User: A loop glutamate stands out beside the hydrophobic patch and strands of this site on a thioesterase domain-containing protein from Bacteroidota. How does the nanobody meet it?

Target: MTNAHFKKLEKIYLNANINKVIYSNTEIIISKNYSEIKMPINEDYFHALNAIHGSVYFKILDDAAFFAAQSVVEDYMLLTASFNITFKMPVPNGWIKSKGKLLSVSEKEFNAEAKMYNSKNEIVAFGNGSFKKSKIPIDLIRD

Starting nanobody: QVQLQESGGGLVQPGGSLRLSCAASGTGAGLLAMGWYRQAPGKERELVASIISSGNTDYAESVEGRFTISRDNVKNTLYLQMNSLKPEDTAMYYCRDFSRGSWGQGTQVTVSS

Reply: All structures and outcomes here come from computation, not experiment. With each chain numbered sequentially, that glutamate is target E74, which forms a salt bridge with binder R100. Binder L32, I52 and F98 cover hydrophobic side chains, while S50 and N56 hydrogen-bond to the backbone of a target strand.

User: What does D58T+S99R do?

Reply: It ranks far worse than the start. D58 in CDR2 only grazes the target, but S99 in CDR3 bonds to the backbone of target V72 and E74. Arginine may be too bulky there, though the mutant has no reliable pose to show it.

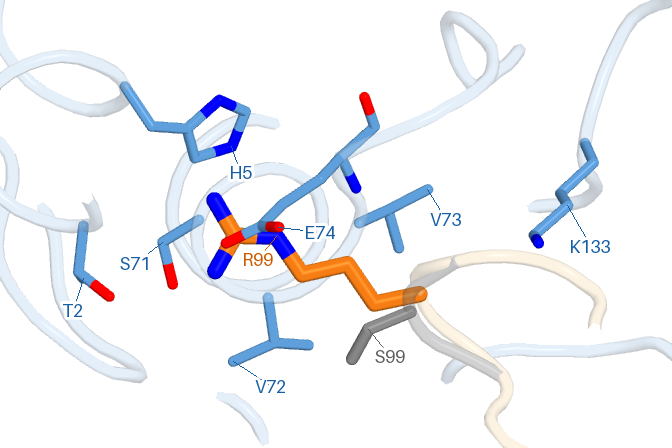
S99R overlaid on the earlier pose near target V72 and E74, with the old side chain gray, the new orange and target residues blue. Only one of the repeated predictions is pictured each time, with dashes for its possible hydrogen bonds; the discussion ignores those that don't recur across predictions.

User: And S53V+D58S?

Reply: This mutant is predicted to bind worse. Valine cannot keep the hydrogen bond from S53 in CDR2 to target N33. That may matter, but the placement is uncertain and D58S could contribute.

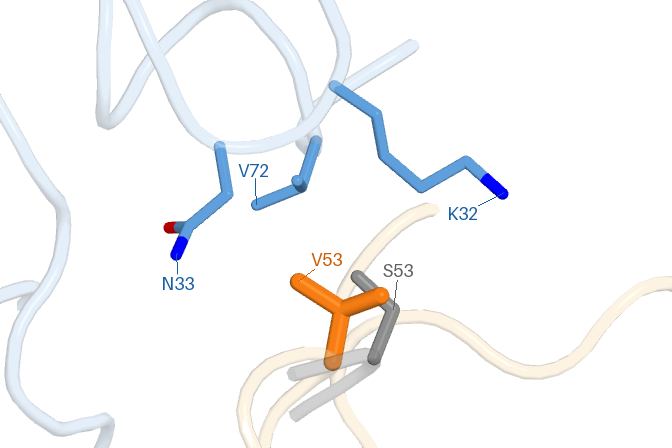
S53V beside target K32 and N33.

User: What about S53D+R100T?

Reply: The pair is expected to hurt greatly. Threonine gives up the salt bridge to target E74, and any attraction between aspartate and target K32 apparently fails to compensate. No dependable pose emerges, and the start remains the current lead.

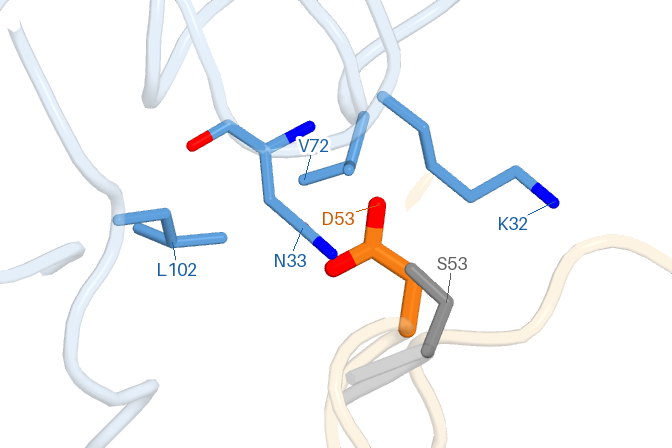
S53D on the earlier pose, near target K32 and N33.

User: How does G30N+F98Y fare?

Reply: The modelled interaction gets stronger, making this the current lead. G30 in CDR1 has no stable contact, whereas asparagine hydrogen-bonds to target E74. Tyrosine keeps the ring against target V105 and F110 and adds a hydrogen bond to the backbone of target S106. Binder A33 also settles against target V72. Either edit, or both, could supply the gain.

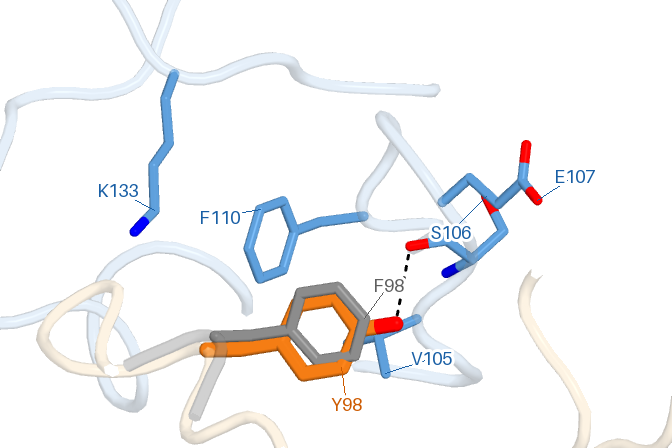
F98Y among target V105, S106 and F110.

User: What happens with N30D+I52V?

Reply: It is far inferior by the score. Aspartate loses the hydrogen bond to target E74, plausibly because the carboxylates repel. In CDR2, the shorter valine still touches target L102, S104 and V105 but no longer reaches L103.

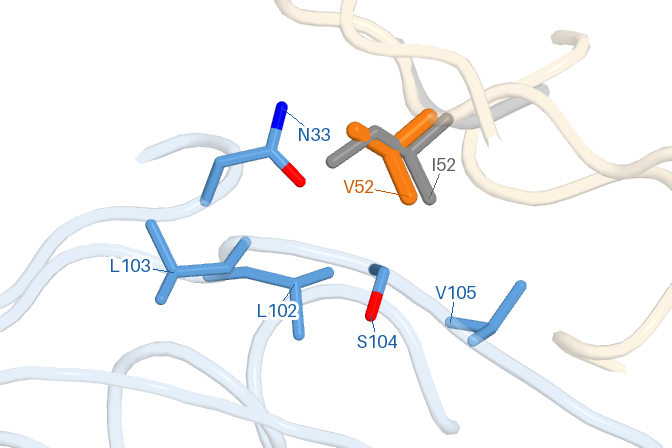
I52V against target L102 through V105.

User: And S99G+R100K?

Reply: It ranks better and becomes the current lead. Glycine drops serine's bond to target V72 but keeps the backbone pairing with target E74 and D75. Lysine rests against E74 without arginine's salt bridge. Meanwhile, binder N30 gains a bond to the target S71 backbone, lies against target E74 and bonds to it through its own backbone, although binder Y98 loses its packing with target S106. The slimmer CDR3 may let CDR1 sit closer.

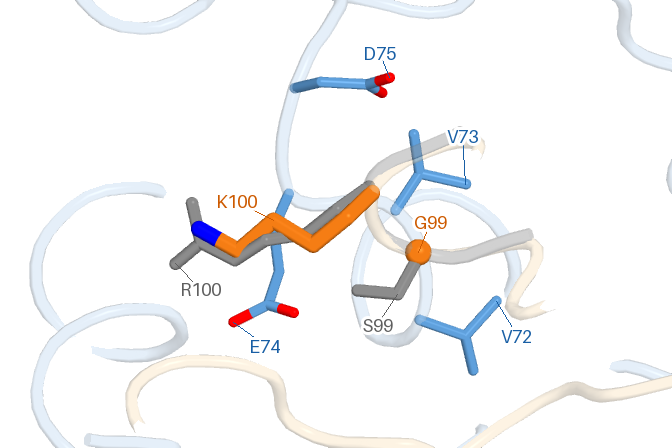
S99G+R100K beside target V72, E74 and D75.

User: What does S50V+G99T give?

Reply: Predicted binding is much worse. Valine lacks the hydroxyl with which binder S50 bonds to the target V105 backbone, and branched threonine may disturb the pairing with target E74 and D75. Without a trustworthy pose, both explanations are inferences.

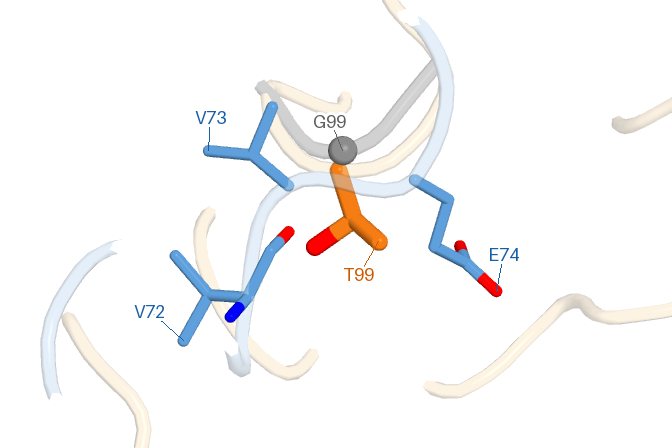
G99T on the earlier pose, near target V72 through E74.

User: How about N30G+D58K?

Reply: This ranks far below the current lead. Glycine removes the side chain that engages target S71 and E74, a likely cost. Lysine reverses a charge at the fringe, near target V105 and S106, but the mutant cannot be placed well enough to judge its role.

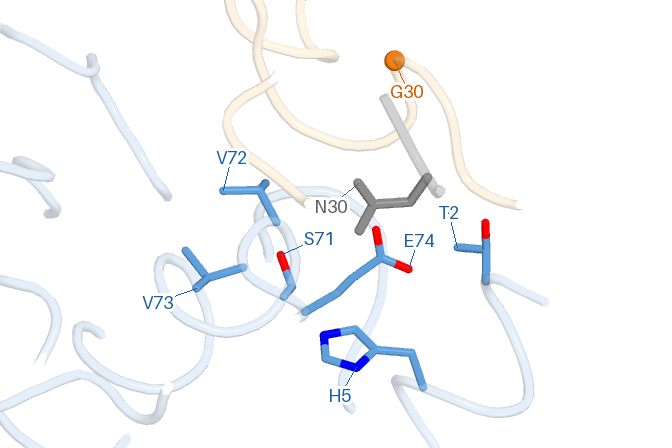
N30G on the earlier pose, near target S71 and E74.

User: And G28I+L32P?

Reply: The modelled interaction gets much weaker. Binder G28 skims target E74, and isoleucine finds no lasting partner. Proline keeps leucine's contacts with target K32 and V72 and adds M1, yet binder N30 loses hold of target S71 and E74, even as binder K100 gains a salt bridge to E74. The edits may reshape CDR1.

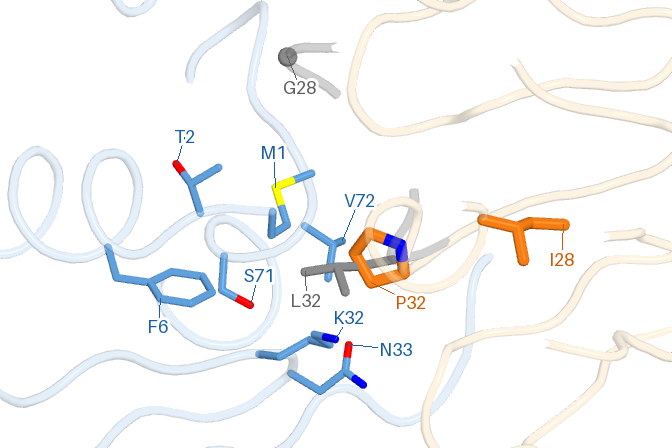
G28I+L32P with target M1, K32 and V72.

User: What comes of S53K+Y98V?

Reply: It is expected to hurt badly. Lysine replaces the serine bonded to target N33 and brings positive charge near target K32. Valine removes both the ring covering target V105 and F110 and the hydroxyl reaching S106. Either could explain why no clear pose forms.

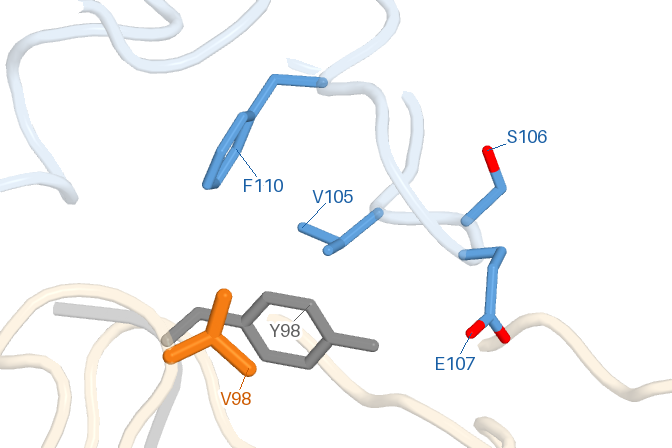
Y98V near target V105, S106 and F110.

User: What about N30G+Y98F?

Reply: Restoring these starting residues ranks far worse. Glycine loses the contacts with target S71 and E74. Phenylalanine still covers target V105 and F110 but cannot bond to S106, and binder Y37 loses its bond to target E107. Binder A33 and I52 also slip off target V105. A new salt bridge from binder K100 to target E74 does not make up the difference.

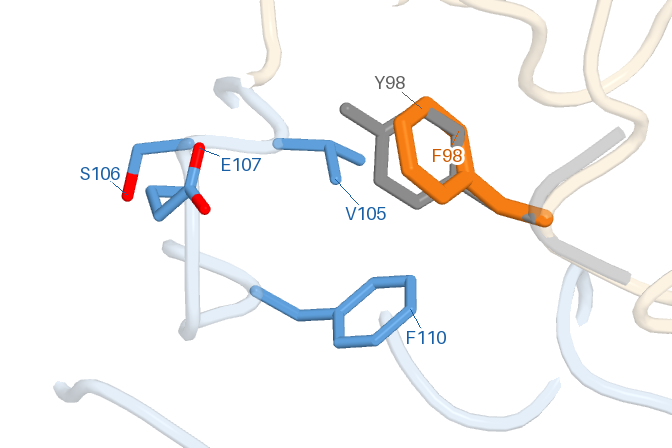
Y98F beside target V105, S106 and F110.

User: Where does G28P+G99V land?

Reply: It is predicted to bind much worse than the current lead. Both edits replace glycines: binder G28 lies at the edge of target E74, and binder G99 pairs backbone to backbone with target E74 and D75. Proline and branched valine restrict the shapes a backbone can take, which may keep CDR1 and CDR3 from fitting around this loop. The pose is too uncertain to confirm that.

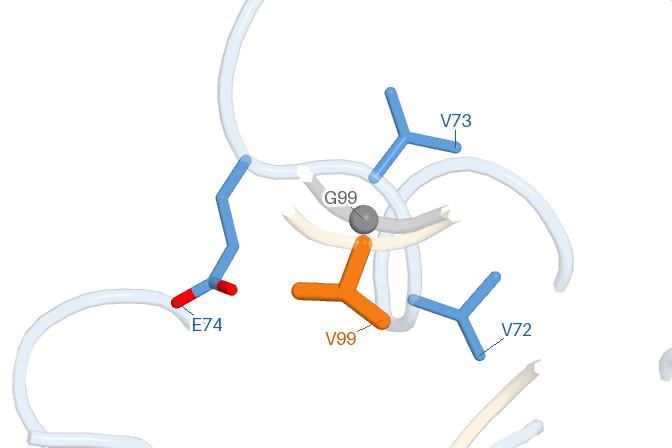
G99V on the earlier pose, near target V72 through E74.

User: And A29K+G99S?

Reply: By the score, it is greatly inferior. A29 in CDR1 brushes target E74, while lysine makes no consistent contact. Serine preserves the backbone pairing and adds a bond to E74, which also forms a salt bridge with binder K100. However, binder N30 lets go of target S71 and E74, suggesting that seating CDR1 matters more than those additions.

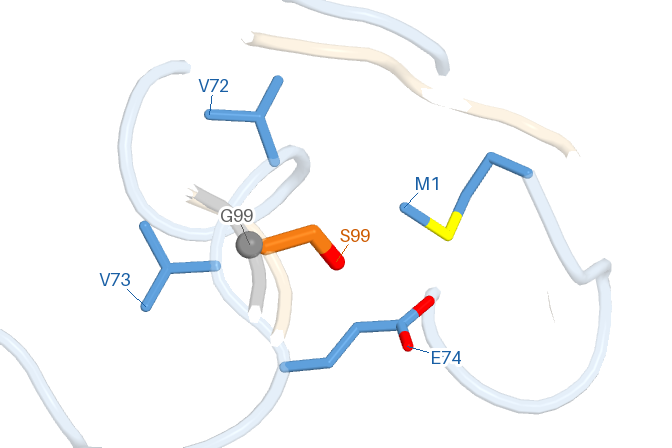
G99S near target V72 through E74.

User: How does N30R+S50D do?

Reply: The modelled interaction gets far weaker. Arginine complements the charge of target E74 but may be too long for the spot where asparagine bonds to target S71. In CDR2, aspartate puts a charge where a small neutral serine lies against target V105 and bonds to its backbone. With no settled pose, the cost cannot be assigned to either edit.

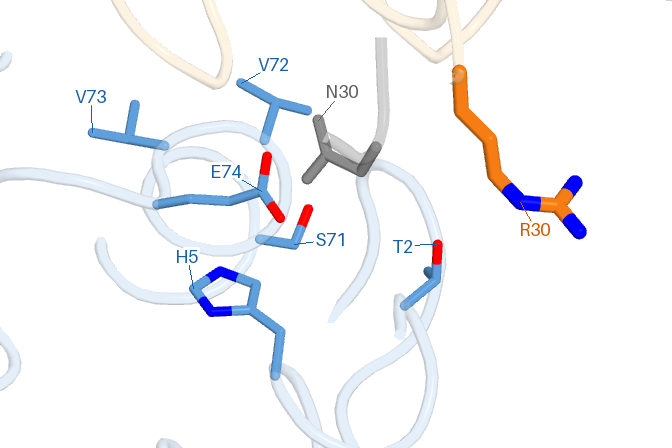
N30R on the earlier pose, near target S71 and E74.

User: What is the effect of L32Y+K100T?

Reply: It is expected to hurt a great deal. L32 in CDR1 nestles against target K32 and V72, where a tyrosine ring may not fit. Threonine lacks the length and positive charge of the lysine lying along target E74. Both are only possible causes, since the mutant has no convincing placement.

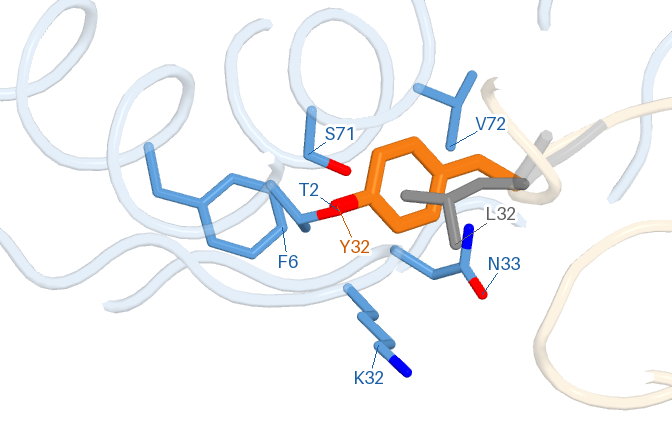
L32Y on the earlier pose, near target K32, N33 and V72.

User: And A29Q+A33V?

Reply: This mutant ranks far worse. Binder A29 is peripheral, but A33, also in CDR1, sits against both target V72 and V105. Valine's extra methyl groups could push the surfaces apart there, though no reliable pose shows this and glutamine may share the blame.

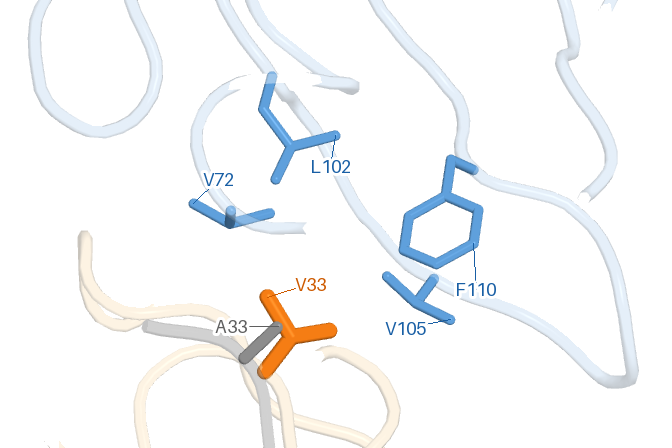
A33V among target V72, L102, V105 and F110.

User: Which design comes out best overall?

Reply: It is the current lead, carrying G30N+F98Y+S99G+R100K. It ranks far better than the start, and its interface is predicted with moderate confidence.

Final nanobody: QVQLQESGGGLVQPGGSLRLSCAASGTGANLLAMGWYRQAPGKERELVASIISSGNTDYAESVEGRFTISRDNVKNTLYLQMNSLKPEDTAMYYCRDYGKGSWGQGTQVTVSS

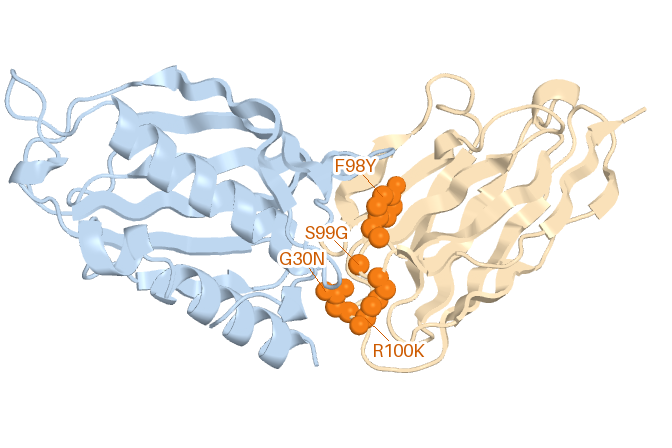
The whole final complex, with the target pale blue, the binder pale orange and the side chains changed by G30N+F98Y+S99G+R100K as orange spheres.

User: So what does this target want from a binder?

Reply: The predictions favor backbone hydrogen bonds around a closely fitted hydrophobic patch, though the edits come in pairs, so each single preference is an inference. At target S71 through D75, they favor a neutral asparagine at binder position 30, glycine at 99 for backbone pairing, and a long, positive side chain such as lysine at 100. A salt bridge to target E74 is not enough by itself, as several much poorer mutants have one.

Over target V72, L102, V105 and F110, they favor binder leucine at 32, a small alanine at 33, isoleucine at 52 and tyrosine at 98, whose hydroxyl also reaches target S106. Small serines at binder 50 and 53 bond to target V105 and N33. Binder Y37, L47 and N56 add contacts but are untested by any edit.

The changes to avoid appear to be bulky or branched residues at binder 33 and 99, glycine or charge at 30, proline or a large ring at 32, threonine at 100, and loss of the hydroxyls at 50, 53 and 98.